The target is an SCP2 domain-containing protein from Bacteroidota.

Target sequence: METKPEIAREIVLSLQDRFRPEKLEEGFETIFHFDIEGKNGGQFTAVIEKGACRVSQGLEGEAKCTIKTSDAVYEEIELGKRSAEMAFMMGKIKVSDLNEMLKFTKLFKRLF

Starting nanobody, numbered sequentially along the chain: EVQLVESGGGLVQAGGSLRLSCVASGITVSEASLAWYRQPPGNERDWVATIERDEIEYADSVKGRFTVSRDNAKNTLYLQMNSLEPEDTATYYCWDLLNQIWGQGTLVTVSS

The predicted pose of the binder on its target:
């Protein structure tokens, strides 16, 4: 990518291109829903199955983990301006399955 | 084995102060992402404060009245609570993010 995404919906969609299949544990499959509020947000589904990651618009299927936050908070976390751990503990990002989230995040290249 | 043990709760009159302690074993308090939560009677747990390294954040409802600190030599997290109000009545818990471990809680009752 010549230009790094800076708004939340573009950052979520970029996950597909930042996926690191070599980090995937054998047999790990998951479905994530992203419900990002605000002008720069949107609703997205990320699917990891059969060694591949696909990200699409909309909330499709039954997610193992749902992430709900604002576009600003999501952008700050992904761009390295806010600790994800602090934001979660403060309740600024809602995560329905923390263990699934921790496994998921290790599978992607960071933007910063 | 990770263990968190809270203490220091009790009955106090409005306007009073208490200091809560959370003694940790199996983790290093200076390295951990830790939080204080409270659960008022009959209600859900609410976030109170977080600490990660040198970054500390407080809920708006306690800002200016509560202070988080730690003693690394004793591997202990503290919550100093000043100017207590009846709405501060709750069981207070410390929580470790990475291991998702709660302490047993310590009850604080603030009488008017």
């Amino acid at each position: 990518m010549e230009t790094k995404p800076e708004i939340a919906r573009e950052i979520v969609l970029s996950l597909q291109d930042r996926f690191r299949p070599e980090k995937l544990e054998e047999g790990f499959e998951t479905i994530f829903h992203f419900d990002i509020e605000g002008k720069n947000g949107g609703q997205f589904t990320a699917v990891i199955e059969k060694g591949a990651c696909r990200v699409s618009q909309g909330l499709e299927g039954e997610a193992k983990c749902t992430i709900k936050t604002s576009d600003a908070v999501y952008e700050e976390i992904e761009l390295g301006k806010r600790s994800a751990e602090m934001a979660f503990m403060m309740g600024k990002i809602k995560v329905s399955d923390l263990n699934e989230m921790l496994k998921f995040t290790k599978l992607f290249k960071r933007l910063f | 084995e990770v263990q968190l043990v809270e203490s220091g709760g009790g009955l106090v009159q409005a306007g009073g102060s208490l200091r809560l302690s959370c003694v940790a074993s199996g983790i290093t308090v200076s390295e951990a992402s830790l939080a204080w939560y409270r659960q008022p009677p009959g209600n859900e747990r609410d976030w109170v404060a977080t600490i990660e390294r040198d970054e500390i954040e407080y809920a708006d409802s306690v800002k200016g009245r509560f202070t988080v600190s730690r003693d690394n030599a004793k591997n202990t997290l503290y919550l100093q609570m000043n100017s207590l109000e009846p709405e501060d009545t709750a069981t207070y818990y410390c929580w470790d993010l990475l291991n998702q471990i709660w302490g047993q809680g310590t009850l604080v009752t603030v009488s008017s």

Every structure and binding outcome here is predicted by modelling, and none is measured.

## Arginine at 97

The binder's Leu97, in CDR3, rests against the target's Glu85 and Phe88. Would you class L97R as affinity-enhancing, affinity-reducing or neutral?

Strongly affinity-reducing, by prediction. No reliable bound arrangement emerges. Pairing with Glu85 might seem attractive, but a charge beside the nonpolar ring of Phe88 probably costs more than it returns.

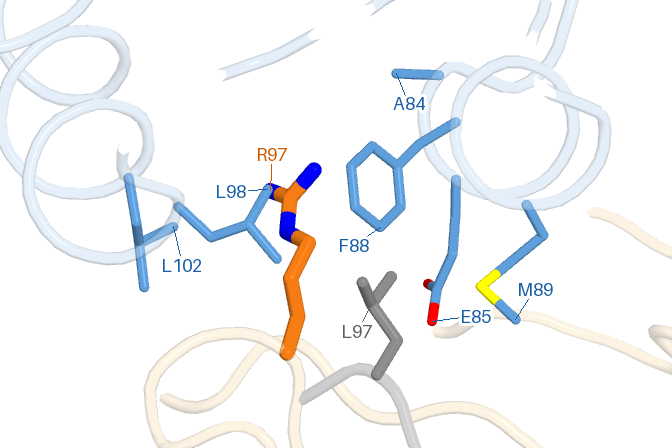
L97R among target residues including Glu85 and Phe88, with the old side chain gray, the new one orange and the target blue. Throughout, dashed lines are the polar contacts of just the one model drawn; the text follows the consensus of the predictions, so the two can differ.

## Histidine at 97

Does L97H, which offers a polar ring to the same target pair, Glu85 and Phe88, affect binding?

It seems to: predicted binding weakens sharply, and the binder's placement becomes uncertain. Histidine may be too polar to replace leucine here.

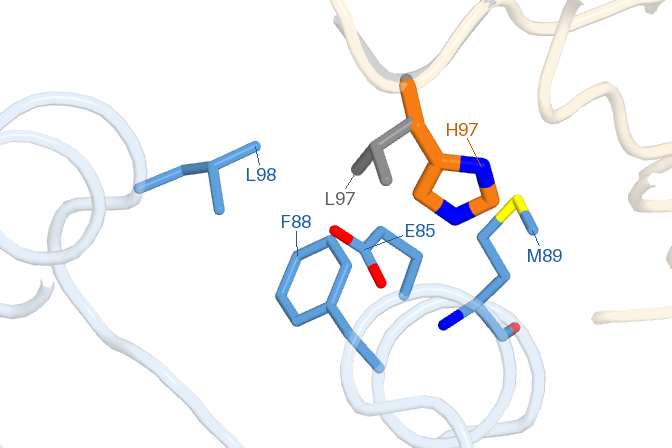
L97H laid onto the earlier pose, near target Glu85, Phe88, Met89 and Leu98.

## Lysine at 52

In CDR2, Glu52 hydrogen-bonds to the target's Ser83, touches Met86 and lies near the like-charged Glu85. Is the E52K variant a better binder than the current lead?

No, it is predicted to be far poorer, with no dependable pose. Reversing the charge should relieve repulsion, but lysine cannot accept a hydrogen bond from Ser83, which may matter more.

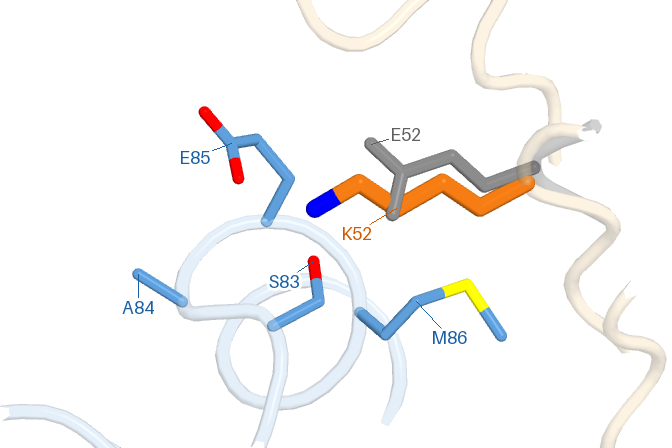
E52K overlaid on the earlier pose, beside target Ser83, Glu85 and Met86.

## Phenylalanine at 55

Glu55, also in CDR2, leans on the target's Met86. Is there any binding benefit from E55F?

None; it is a large predicted liability. The complex is too uncertain to show why, though a broad, rigid ring may fit this loop position badly.

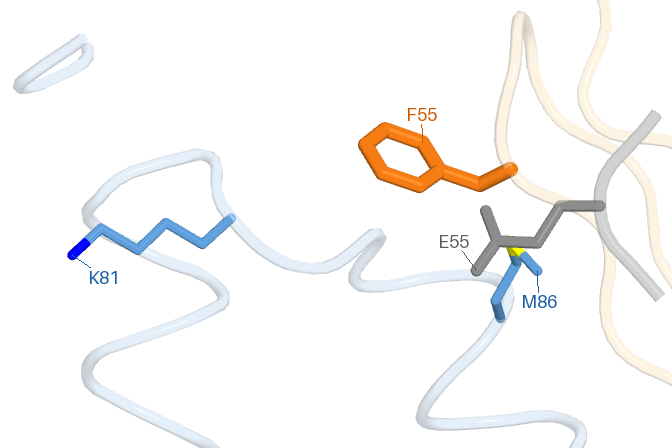
E55F with target Lys81 and Met86.

## Aspartate at 97

If L97D replaces the binder's leucine against target Glu85 and Phe88, would you expect a stronger or weaker binder?

Much weaker, in the model, which finds no convincing way to seat it. Aspartate probably sacrifices nonpolar contact while bringing a negative charge up to Glu85.

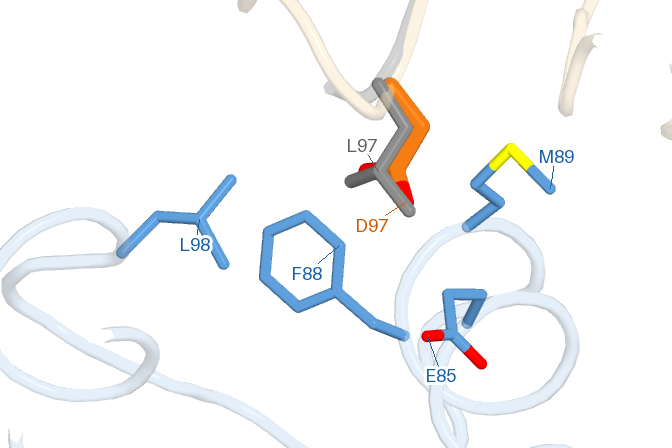
L97D placed on the earlier pose, near target Glu85, Phe88, Met89 and Leu98.

## Tyrosine at 100

Gln100 in CDR3 touches the target's Leu98 and hydrogen-bonds to Asn99. Does Q100Y enhance affinity, reduce it or leave it alone?

It greatly reduces predicted affinity, leaving the pose unresolved. Tyrosine can form hydrogen bonds, but its hydroxyl sits beyond a bulky ring and probably cannot stand in for the glutamine amide.

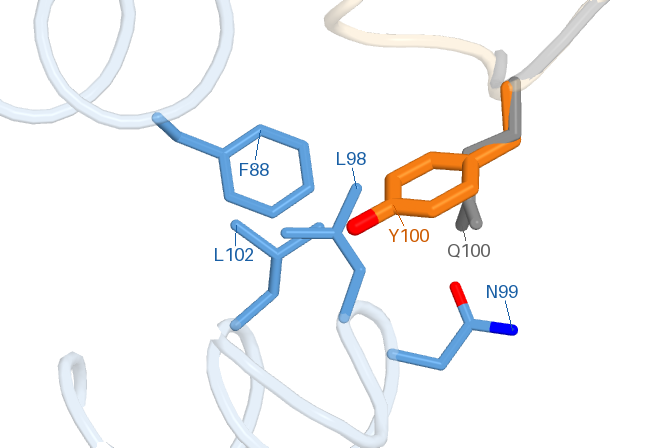
Q100Y laid onto the earlier pose, with target Phe88, Leu98, Asn99 and Leu102.

## Alanine at 57

The binder's Glu57, in CDR2, lies against target Met86 and Met90. Can you tell whether E57A changes binding?

It appears to: modelled binding weakens, though less drastically than with the earlier mutations. The new contacts are uncertain, but alanine is probably too short to cover the two methionines.

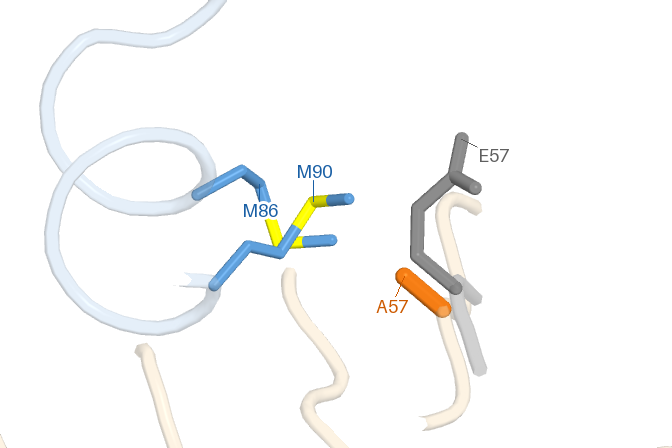
E57A with target Met86 and Met90.

## Tyrosine at 50

Thr50 in CDR2 meets the target's Met86 and Met89. Does T50Y make a better binder than the current lead?

No, a much poorer one is predicted, without a trustworthy bound structure. A large ring probably crowds the space these methionines occupy.

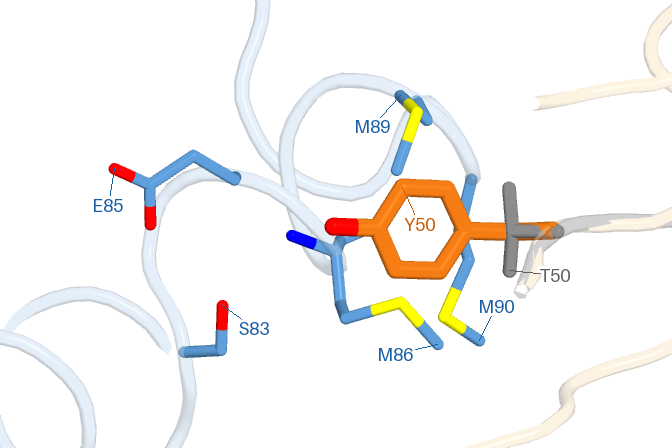
T50Y superimposed on the earlier pose, among target residues including Met86, Met89 and Met90.

## Phenylalanine at 100

Return to the binder's Gln100 and its target partners, Leu98 and Asn99. Is anything gained from Q100F?

Nothing; computed binding falls steeply, and the placement is unreliable. Phenylalanine could suit Leu98, but its side chain cannot keep the hydrogen bond to Asn99 and may be too wide.

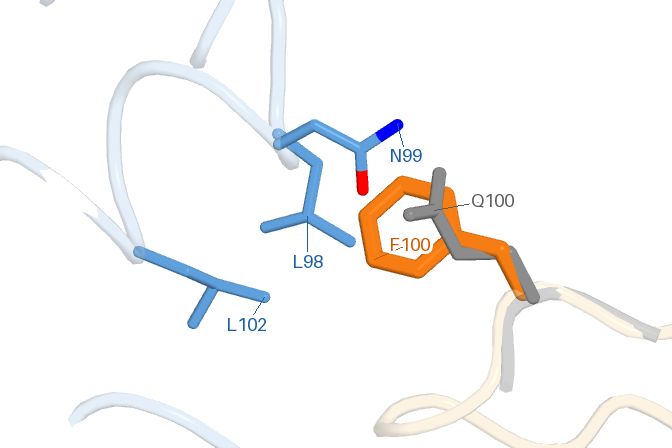
Q100F set on the earlier pose, beside target Leu98, Asn99 and Leu102.

## Lysine at 35

Ala35 in CDR1 contacts the target's Met89. With A35K, would you call the binder stronger or weaker?

Far weaker, according to the prediction, and no clear pose survives. Met89 also touches the binder's Ser33, Trp47, Thr50 and Trp95, so a long, charged side chain probably intrudes on a snug pocket.

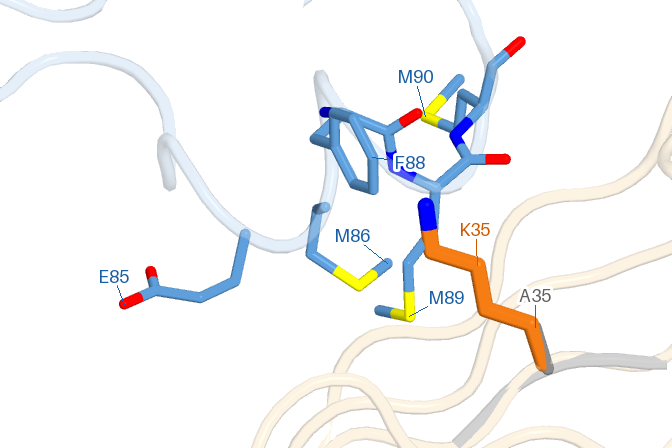
A35K laid onto the earlier pose, with target Met89 and its neighbours.

## Lysine at 53

Arg53 in CDR2 makes no lasting contact with the target. Is R53K enhancing, reducing or neutral for affinity?

Neutral, as modelled. Lysine likewise finds no steady partner and keeps the positive charge, which probably explains the similar result. The starting design remains the current lead.

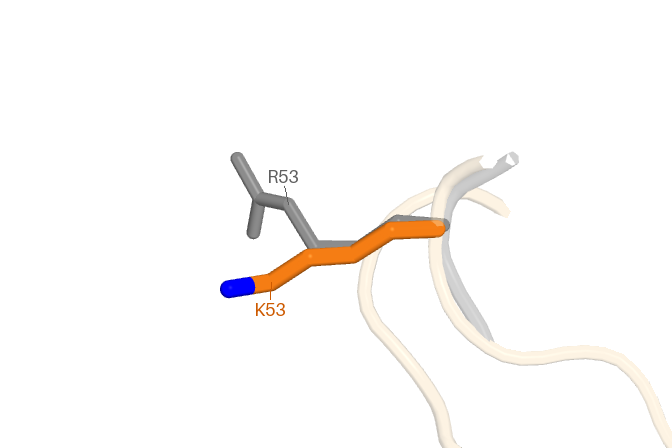
R53K, with no target residue near enough to be drawn.

## Histidine at 100

Does Q100H, putting a smaller, polar ring where the binder's glutamine meets target Leu98 and Asn99, affect binding?

It seems to: predicted binding drops heavily, with no settled pose. All three rings fare badly here, suggesting that the reach and flexibility of glutamine matter along with its polarity.

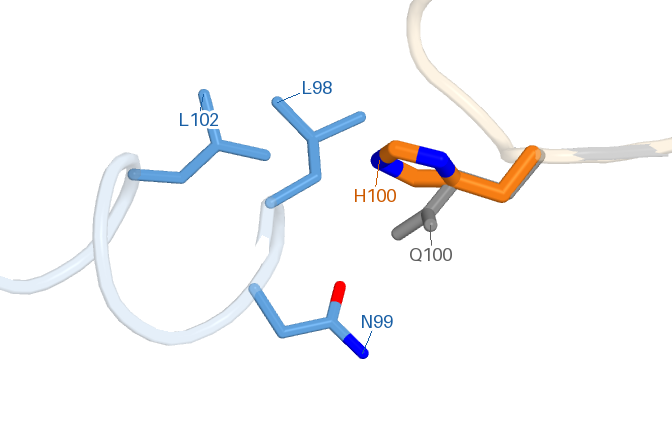
Q100H overlaid on the earlier pose, near target Leu98, Asn99 and Leu102.

## Methionine at 55

Consider again the binder's Glu55, which rests on target Met86. Is the E55M variant a better binder than the current lead?

Yes, it is predicted to be better, and it becomes the current lead. Met55 only grazes Met86. Elsewhere, the binder's Glu57 gains a salt bridge to target Arg82, and its Leu97 gains contact with target Leu102 while losing Phe88.

Direct contact at position 55 does not explain the gain. Perhaps methionine removes a charge and lets the interface resettle, with a flexibility that phenylalanine lacks.

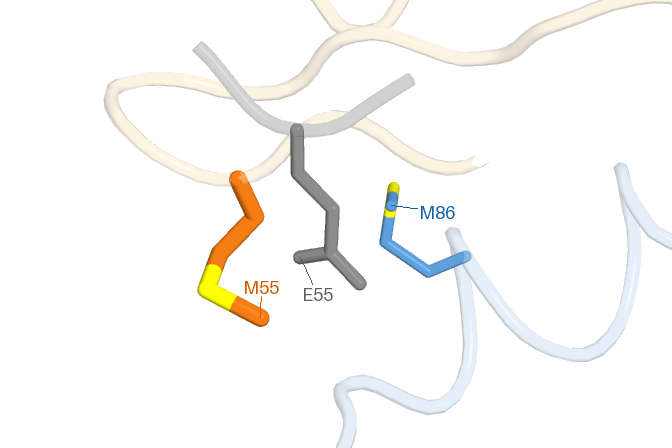
E55M with target Met86.

## Isoleucine at 57

The binder's Glu57 now pairs with target Arg82 as well as touching Met86 and Met90. Any benefit from adding E57I?

None; the predicted loss is large. The binder adopts a different pose, with Ile57 against target Glu85, Met86 and Met89, and no longer engaging Arg82 or Met90. Since alanine also does worse, in a design without that salt bridge, glutamate's shape and polarity may both help position the binder.

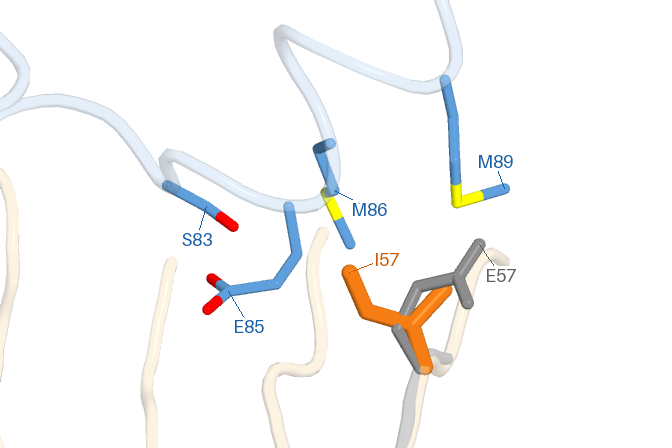
E57I with the old binder laid onto the new pose, near target Ser83, Glu85, Met86 and Met89.

## Serine at 50

If T50S removes a methyl group from the binder's threonine, beside target Met86 and Met89, is the result stronger or weaker?

Stronger, by prediction, so the current lead becomes E55M+T50S. Ser50 still touches both methionines, while the binder's Glu52 loses contact with Met86. Taken with the tyrosine result, this suggests that the methionines are best accommodated by a small side chain here.

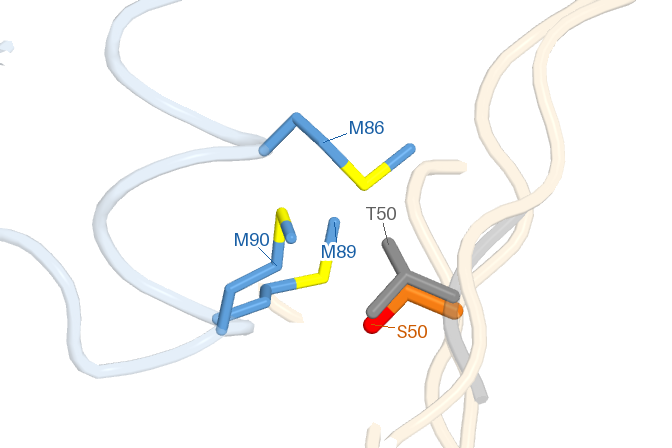
T50S with target Met86, Met89 and Met90.

## Glutamate at 95

Trp95 in CDR3 lies against the target's Phe88 and Met89. How would you classify the effect of W95E on affinity?

As severely reducing, in the model, with no credible bound structure. Swapping a broad aromatic surface for a carboxylate probably deprives two hydrophobic target residues of their cover.

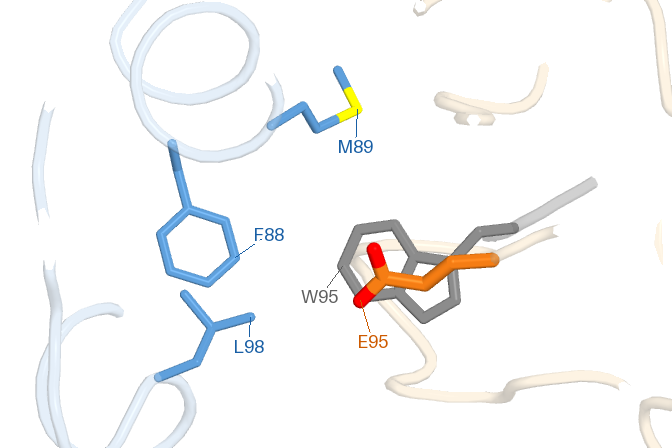
W95E with target Phe88, Met89 and Leu98.

## Phenylalanine at 97

In the current lead, Leu97 touches the target's Glu85, Met89 and Leu102. Does L97F make a difference to binding?

It seems to: predicted binding improves, and E55M+T50S+L97F is carried forward. Phe97 keeps Glu85 and Met89, gives up Leu102, and reaches target Phe88 and Leu98. Target Glu85 also gains a hydrogen bond from the binder's Ser33 and contact with its Glu52, while the salt bridge from binder Glu57 to target Arg82 disappears.

A larger nonpolar side chain probably fills this patch well. That fits the losses with arginine, histidine and aspartate, although those mutations are made in the starting design.

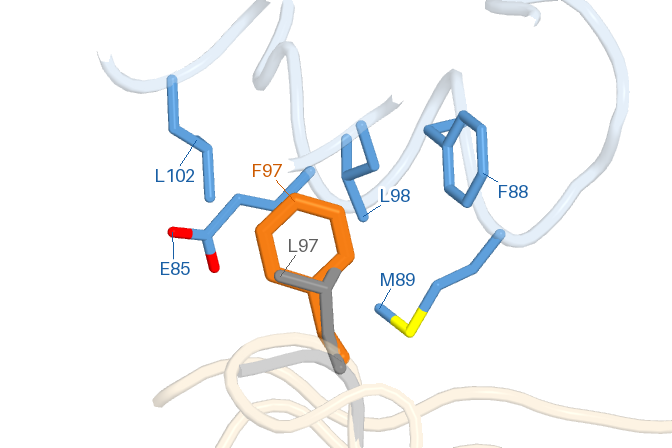
L97F with target Glu85, Phe88, Met89, Leu98 and Leu102.

## Proline at 33

Ser33 in CDR1 now hydrogen-bonds to the target's Glu85 and touches Met89. Would S33P bind better than the current lead?

No, it is expected to bind far more poorly. Pro33 touches Glu85 but loses both the hydrogen bond and the Met89 contact, while the binder's Glu52 and Met55 settle against target Met86. The missing hydroxyl is a plausible cause, and proline may also strain the backbone.

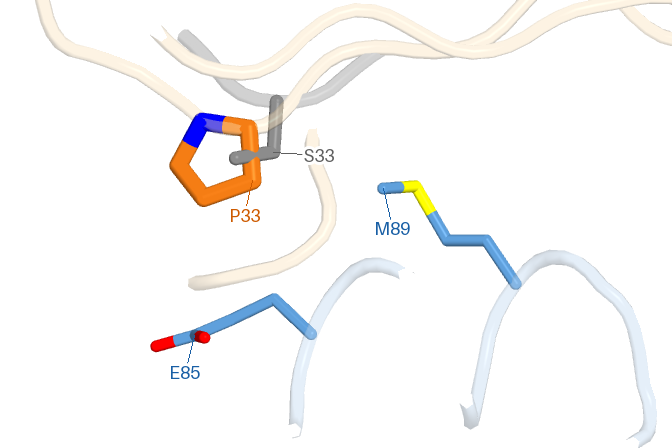
S33P with target Glu85 and Met89.

## What this target wants

The best design overall is E55M+T50S+L97F. It is predicted to bind far better than the starting nanobody, with moderate confidence in the modelled interface.

Final sequence: EVQLVESGGGLVQAGGSLRLSCVASGITVSEASLAWYRQPPGNERDWVASIERDMIEYADSVKGRFTVSRDNAKNTLYLQMNSLEPEDTATYYCWDFLNQIWGQGTLVTVSS

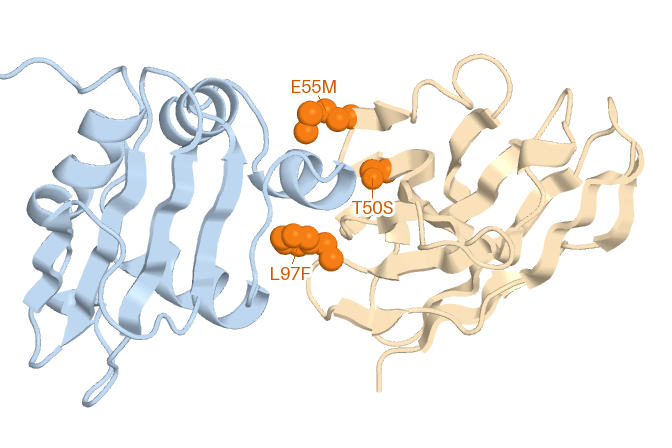
The whole final complex, with the target pale blue, the binder pale orange and the mutated side chains as orange spheres.

The target presents a mostly helical, hydrophobic patch centred on Met89. The binder surrounds that residue with Ser33, Ala35, Trp47, Ser50, Trp95 and Phe97, and hydrogen-bonds to its backbone through Tyr37. The predictions favor small side chains at binder positions 35 and 50, and large hydrophobic rings at 95 and 97, where they also cover target Phe88. The framework residues Tyr37 and Trp47 are never varied, so their importance is inferred from contacts alone.

Around this core, the predictions favor keeping the binder's polar residues: Ser33 for target Glu85, Glu52 for target Ser83, Gln100 for target Asn99, and Glu57 alongside target Met86 and Met90. At binder position 55 they prefer methionine, for reasons the contacts leave unclear.

On the binder, they argue against charge at 35, 95 or 97, histidine at 97, rings at 50, 55 or 100, lysine at 52, alanine or isoleucine at 57, and proline at 33. What they favor overall is room for the target's methionines, nonpolar cover for its Phe88, and intact hydrogen bonds around the edge.